# Designing a minibinder for a winged helix-turn-helix domain

The target is a bacterial protein containing a winged helix-turn-helix domain. Its binding site is mostly helical and mixes hydrophobic side chains with polar and charged ones.

Target sequence: MEKKNNDKEKLKALRQERAAYIENAREKIKTNNKLFKKIKAQIKDQAMTIPQIALEIKEPASKVLVYVSGLKKFGMAVEKEKDGDYYKYQLSSTD

Starting binder, 63 residues: SEASELLEKAIEAAVNLKLSKKDPEIYKISLKFLREIIEPPPHPDKKIRMAYPNVWMIVKQGL

Computed backbone of the complex, before any changes:
């Protein structure tokens, strides 16, 4: 009886840990959507460098780089001309 | 919707990666599954493709 109850408590704890990870991932989906939208709004009608985007949306450039890399990976942002050592990025006009 | 299902699969992959750190065999299986999620073939529906950057980001954030 005691060991059977301990196994139920361990199983409940594992389910709660998994549920916490799932909820955390769902919150990250919402946060990521907000960041993608902010970035897309900046580069929809104009090309901008990563530092320029970061300044406008008040986020670290290193963070913005990862999000823009994701947009580029899937063809939603394209590299335009260089501005110094930095490429400018703009939303793709496909669609 | 199909976009919602894709995001749920991405959540599942990220959670499995978190839990797989305790088991090397689960980690190997998780990496094979992960490749198809983070490098999906092009989808004809734009609404599905628009979810791809977030799917990719969620998996990266779970690593």
């Amino acid at each position: 009886m005691e060991k059977k109850n301990n196994d139920k408590e361990k199983l409940k704890a594992l389910r709660q840990e998994r549920a916490a990870y799932i909820e955390n991932a769902r919150e990250k989906i919402k946060t990521n959507n907000k960041l993608f939208k902010k970035i897309k709004a900046q580069i929809k009608d104009q090309a901008m460098t990563i530092p320029q985007i970061a300044l406008e949306i008040k986020e670290p450039a290193s963070k913005v780089l990862v999000y823009v890399s994701g947009l580029k990976k899937f063809g939603m942002a394209v590299e335009k001309e260089k501005d110094g050592d930095y490429y400018k990025y703009q939303l793709s006009s496909t669609d | 919707s199909e976009a919602s299902e894709l995001l749920e699969k991405a959540i599942e992959a990220a959670v499995n990666l978190k839990l797989s750190k305790k088991d090397p065999e689960i980690y190997k299986i998780s990496l094979k599954f992960l490749r198809e999620i983070i490098e999906p073939p092009p989808h004809p529906d734009k609404k599905i493709r628009m979810a791809y950057p977030n799917v990719w980001m969620i998996v990266k954030q779970g690593l």

Binder helix 1 lies along target residues E17 to I29, while helix 3 reaches from target K28 and F36 to the stretch from V66 to M76. All structures here are computer models, and every binding outcome is a prediction drawn from them, not a measurement.

Each step mutates the reference, the best binder so far, and is judged against it.

## Step 1: K18L/W56N

Binder K18, in helix 1, rests against target Y21, and W56, in helix 3, against target G70, K73 and F74. What happens with leucine and asparagine in their places?

Result: Predicted binding is sharply reduced, and no reliable pose emerges. Losing tryptophan's broad surface may matter, but either mutation could be responsible.

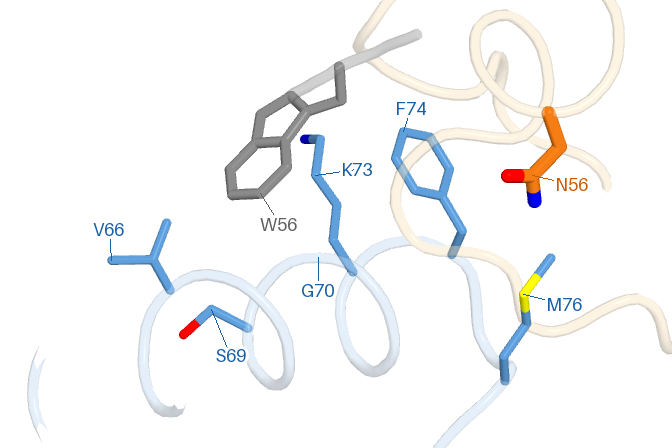
W56N, overlaid on the reference pose near target G70, K73 and F74, with the old side chain gray, the new one orange and target residues blue. Dashes in these pictures mark polar contacts in a single prediction; the text follows the consensus of the predictions, so the two can differ.

## Step 2: I11W/K46N

Binder I11, in helix 1, nestles among target I22, A25, R26 and I29, while K46, in helix 3, touches target D95. How does this pair fare?

Result: It comes out far behind in the prediction, with no dependable placement. Crowding at 11 and lost charge at 46 are both plausible causes.

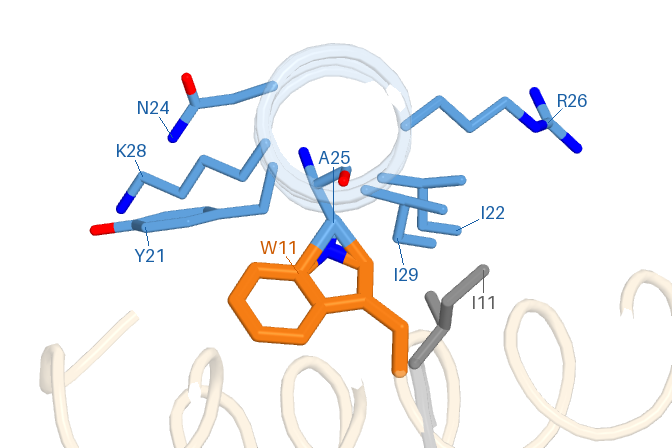
I11W among target I22, A25, R26 and I29.

## Step 3: N54V

Binder N54, in helix 3, hydrogen-bonds to target N32, N33 and the I29 backbone, and touches F36. Can valine stand in?

Result: Predicted affinity is lower. Valine contacts target I29 and F36, but its side chain cannot hydrogen-bond, which probably explains the cost.

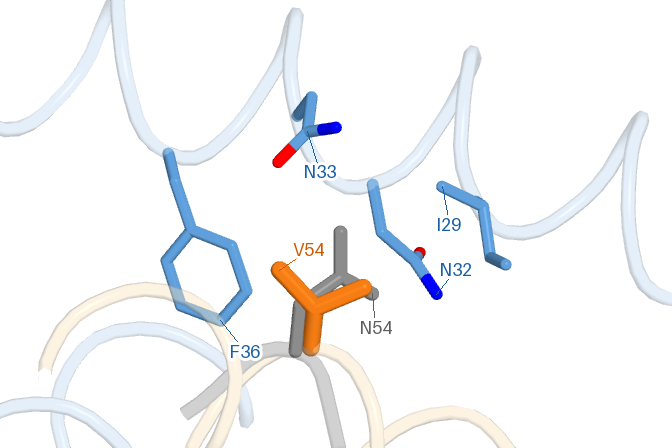
N54V beside target I29, N32, N33 and F36.

## Step 4: K18L

Binder K18 lies against target Y21. What does leucine do here on its own?

Result: The modelled interface deteriorates badly, leaving no trustworthy pose. Lysine's long chain and charge may suit the aromatic ring. This mutation could account for step 1, so the effect of W56N remains unknown.

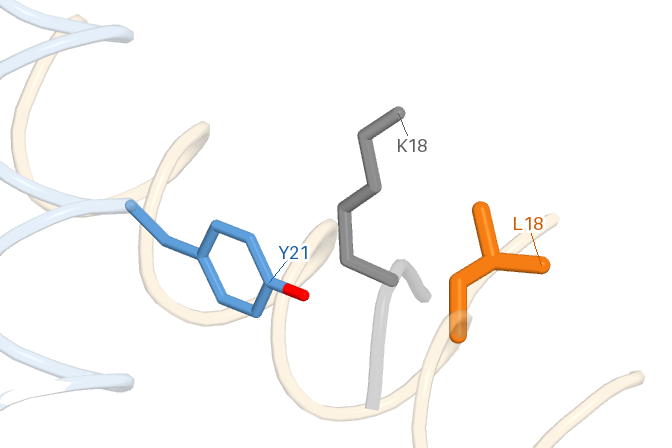
K18L, overlaid on the reference pose beside target Y21.

## Step 5: K46H

Binder K46 sits against the acidic target D95. How does histidine compare?

Result: This mutation is expected to hurt greatly, and the binder's position becomes uncertain. Histidine is shorter and mostly neutral, so it may lose an attraction to D95.

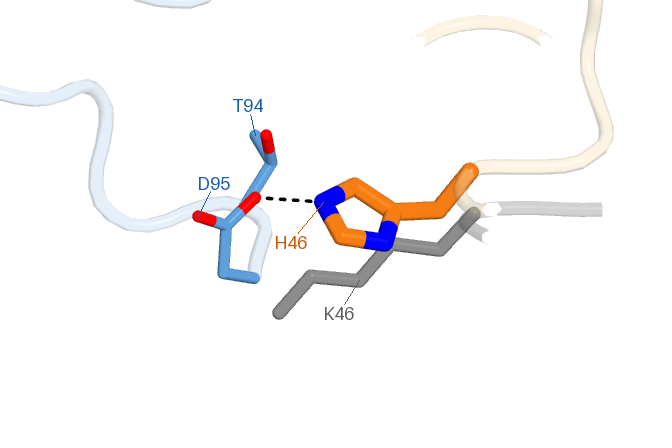
K46H near target T94 and D95.

## Step 6: M57Q

Binder M57, in helix 3, contacts target N32, V66 and Y67. What about glutamine, similar in length but polar?

Result: Predicted binding is reduced, and the model settles on no convincing pose. An amide probably suits the nonpolar surfaces of V66 and Y67 poorly.

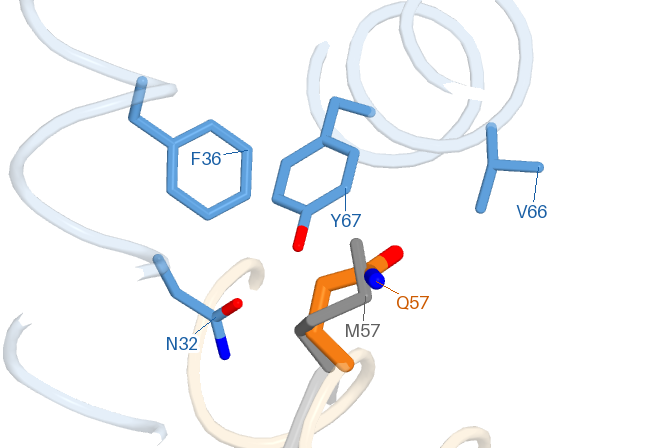
M57Q among target N32, F36, V66 and Y67.

## Step 7: K46Q

Can glutamine take over binder K46's contact with target D95?

Result: The variant comes out behind in the prediction. Q46 only grazes target T94 and D95, and binder R49 loses its salt bridge to D95. Every replacement tried at 46 removes a positive charge, a possible common cause.

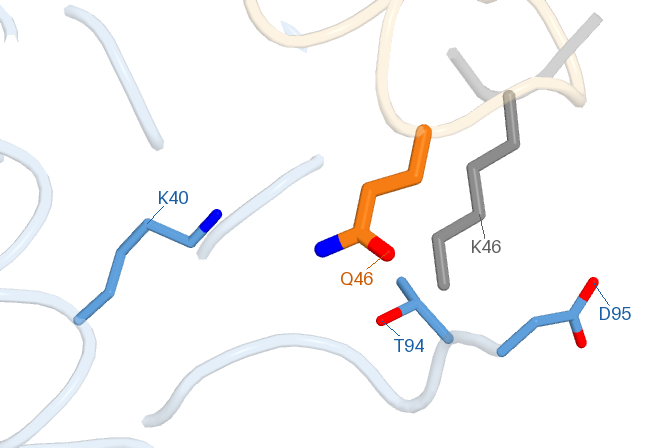
K46Q near target K40, T94 and D95.

## Step 8: Y52Q

Binder Y52, in helix 3, leans on target F74. What follows from trading its ring for glutamine?

Result: Predicted binding is greatly improved, and this becomes the reference. Q52 still touches F74, binder P42 replaces P40 against that ring, and binder L63 reaches target A25. A slimmer side chain may let the binder settle better, though the contacts alone do not explain so large a gain.

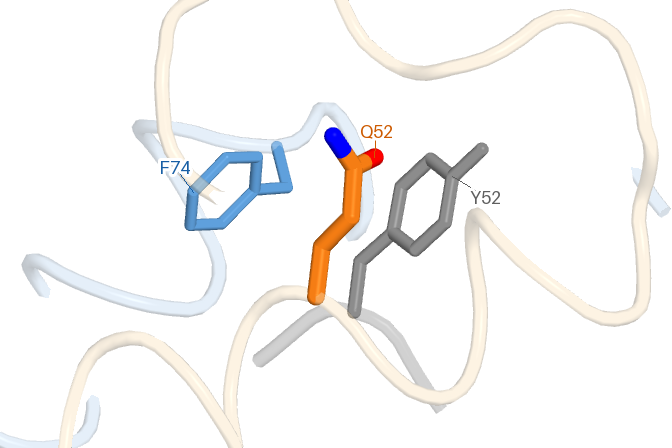
Y52Q beside target F74.

## Step 9: E8D/L19H

In helix 1, binder E8 forms a salt bridge with target R26, and L19 covers target E17, R18 and Y21. How do a shorter acid and a polar ring fare?

Result: Predicted affinity is much lower. Both new residues keep the same partners, while binder L63 leaves target A25. The contacts offer no clear explanation, and neither mutation can be singled out.

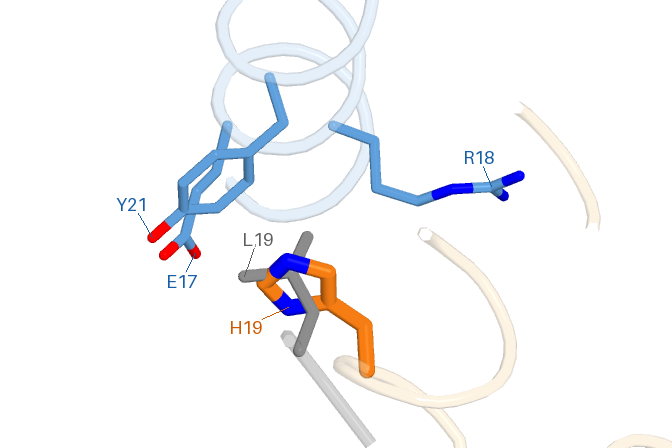
L19H beside target E17, R18 and Y21.

## Step 10: L7W/I58Y

Binder L7, in helix 1, touches target I29, and I58, in helix 3, touches target K28 and I29. What do two aromatic side chains do here?

Result: The modelled interface deteriorates markedly. Both keep their partners and Y58 adds target A25, but binder I11 loses target R26 and binder L63 loses A25. The rings may together crowd this patch.

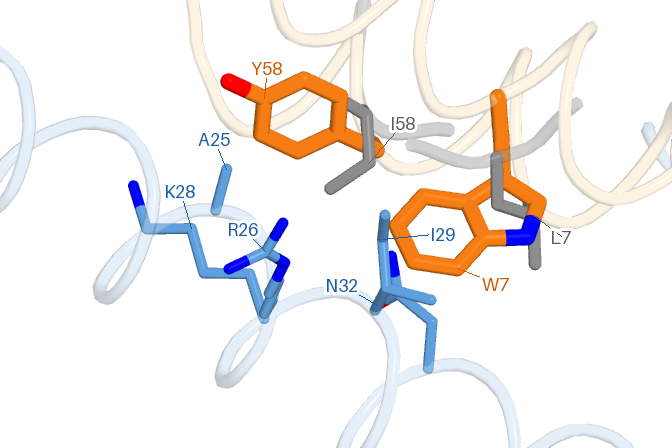
L7W and I58Y around target A25, K28 and I29.

## Step 11: M57L

Binder M57 meets target N32, V66 and Y67. How does leucine compare?

Result: Predicted binding is essentially unchanged, and the reference keeps M57. Leucine exchanges target V66 for F36, and binder Q61 loses its hydrogen bond to target N32. Alongside M57Q, this suggests that hydrophobic character matters more than exact shape.

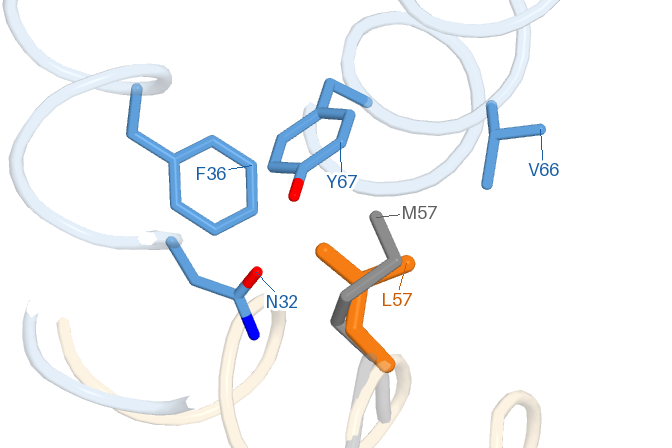
M57L among target N32, F36, V66 and Y67.

## Step 12: I58L

Binder I58 rests on target K28 and I29. Does moving the side chain's branch point matter?

Result: The mutation is expected to help and is carried forward. L58 keeps both contacts and adds target A25. Y58 also reached A25, so the benefit may instead reflect leucine's compact fit and greater preference for helices.

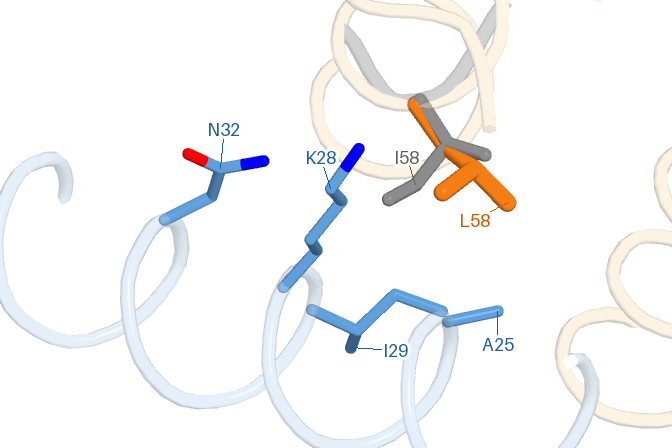
I58L beside target A25, K28 and I29.

## Step 13: E12K

Binder E12, in helix 1, only brushes target R18. What does reversing its charge do?

Result: The prediction is about level, so E12 stays. Lysine makes equally little contact, probably leaving charge here with little influence.

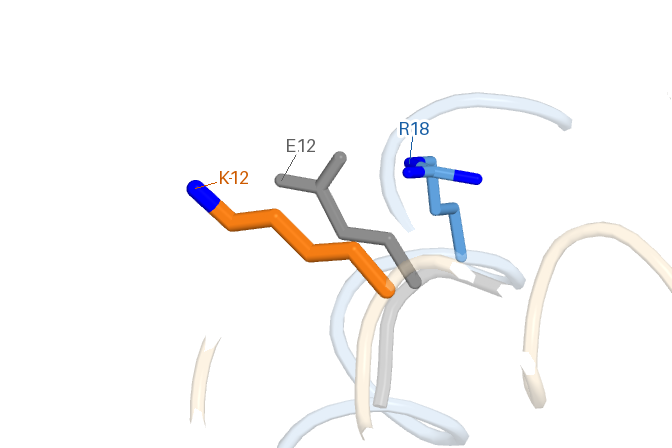
E12K near target R18.

## Step 14: Q61I

Binder Q61, at the end of helix 3, hydrogen-bonds to target N32. How does isoleucine fare?

Result: Predicted affinity is far lower. I61 hardly reaches target N32 and Y67, apparently giving up the hydrogen bond for very little packing.

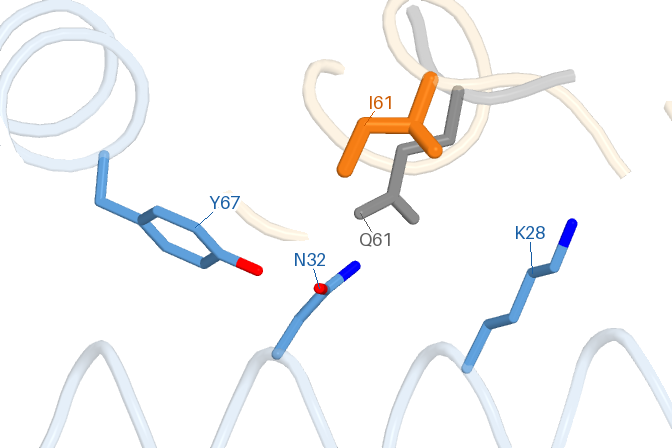
Q61I near target K28, N32 and Y67.

## Step 15: E12R/L58P

Binder E12 skims target R18, while L58 contacts target A25, K28 and I29. What happens with arginine and proline?

Result: The pair falls far behind in the prediction, without a credible pose. Proline is the likelier cause, since it disrupts helices and position 12 tolerated lysine, but neither mutation is tested alone.

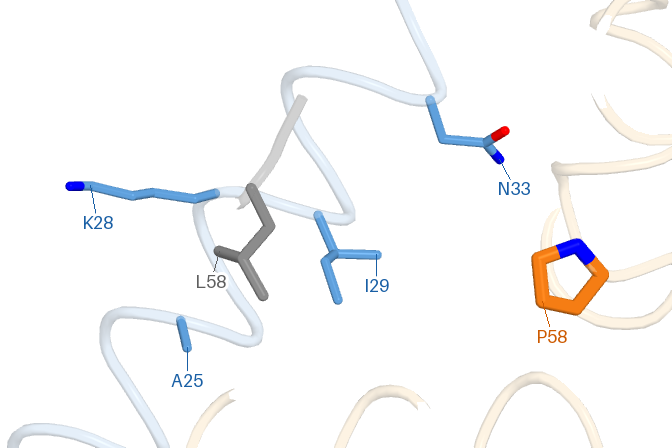
L58P, overlaid on the reference pose near target A25, K28 and I29.

## Step 16: I11K

Binder I11 sits among target I22, A25, R26 and I29. What does lysine do there?

Result: Predicted binding is strongly reduced. K11 keeps A25 and I29 but loses I22 and brings a positive charge close to R26, whose salt bridge with binder E8 disappears. Repulsion and poorer hydrophobic packing probably both contribute.

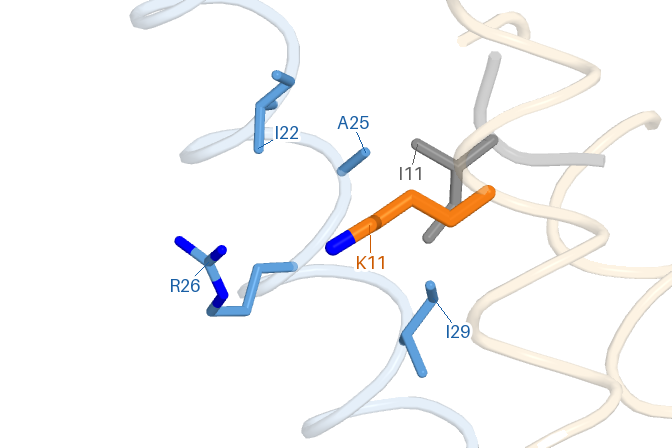
I11K among target I22, A25, R26 and I29.

## Step 17: A14L/P53M

Binder A14, in helix 1, has no consistent target contact, while P53, in helix 3, touches target F36, F74 and M76. How do two larger hydrophobic residues fare?

Result: The modelled interface improves, and both mutations are kept. M53 adds target G70 and L71, and binder R49 gains target F74 and M76. Methionine may fill this hydrophobic patch more fully. L14 still lacks a consistent target contact but could stabilize the binder, so neither mutation earns sole credit.

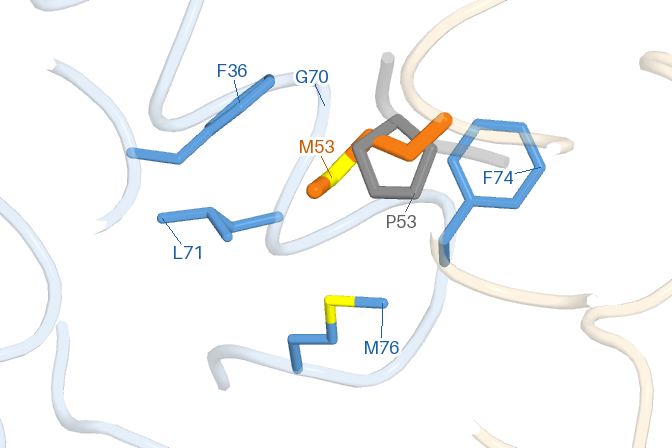
P53M among target F36, G70, L71, F74 and M76.

## The final design

The best design overall carries A14L/Y52Q/P53M/I58L. It comes out far ahead of the starting binder in the prediction, with a confidently modelled interface.

Final sequence: SEASELLEKAIEALVNLKLSKKDPEIYKISLKFLREIIEPPPHPDKKIRMAQMNVWMLVKQGL

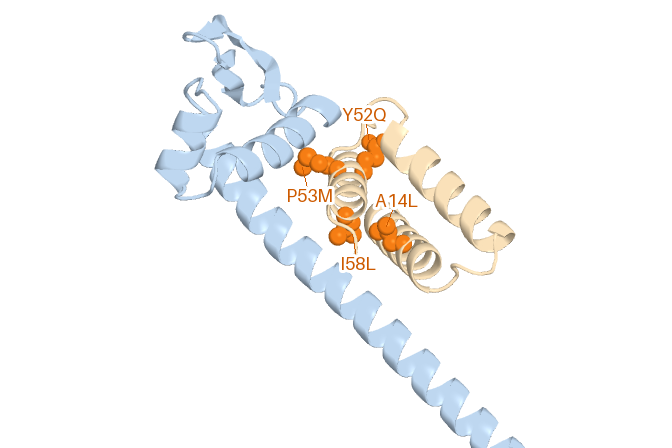
The final complex, with the target pale blue, the binder pale orange and side chains that differ from the start as orange spheres.

## What this target wants from a binder

On binder helix 1, the predictions favor a compact hydrophobic residue at 11, facing target I22, A25 and I29, and lysine at 18 against target Y21. Binder L7, V15 and L19 extend the packing, and E8 pairs with target R26.

On helix 3, they favor glutamine over tyrosine at 52, methionine or leucine at 57, and leucine at 58. Methionine at 53, favored together with L14, joins W56 around target F74. Binder positions 54 and 61 appear to need hydrogen-bonding side chains for target N32 and N33. Binder R49 pairs with target D95, and lysine is preferred at 46, although its own contact does not persist in the final model.

The predictions argue against positive charge at 11, leucine at 18, a polar residue at 57, and branched hydrophobic residues at 54 or 61. Large rings near target I29 and proline at 58 also look unfavorable, though that evidence comes only from paired mutations.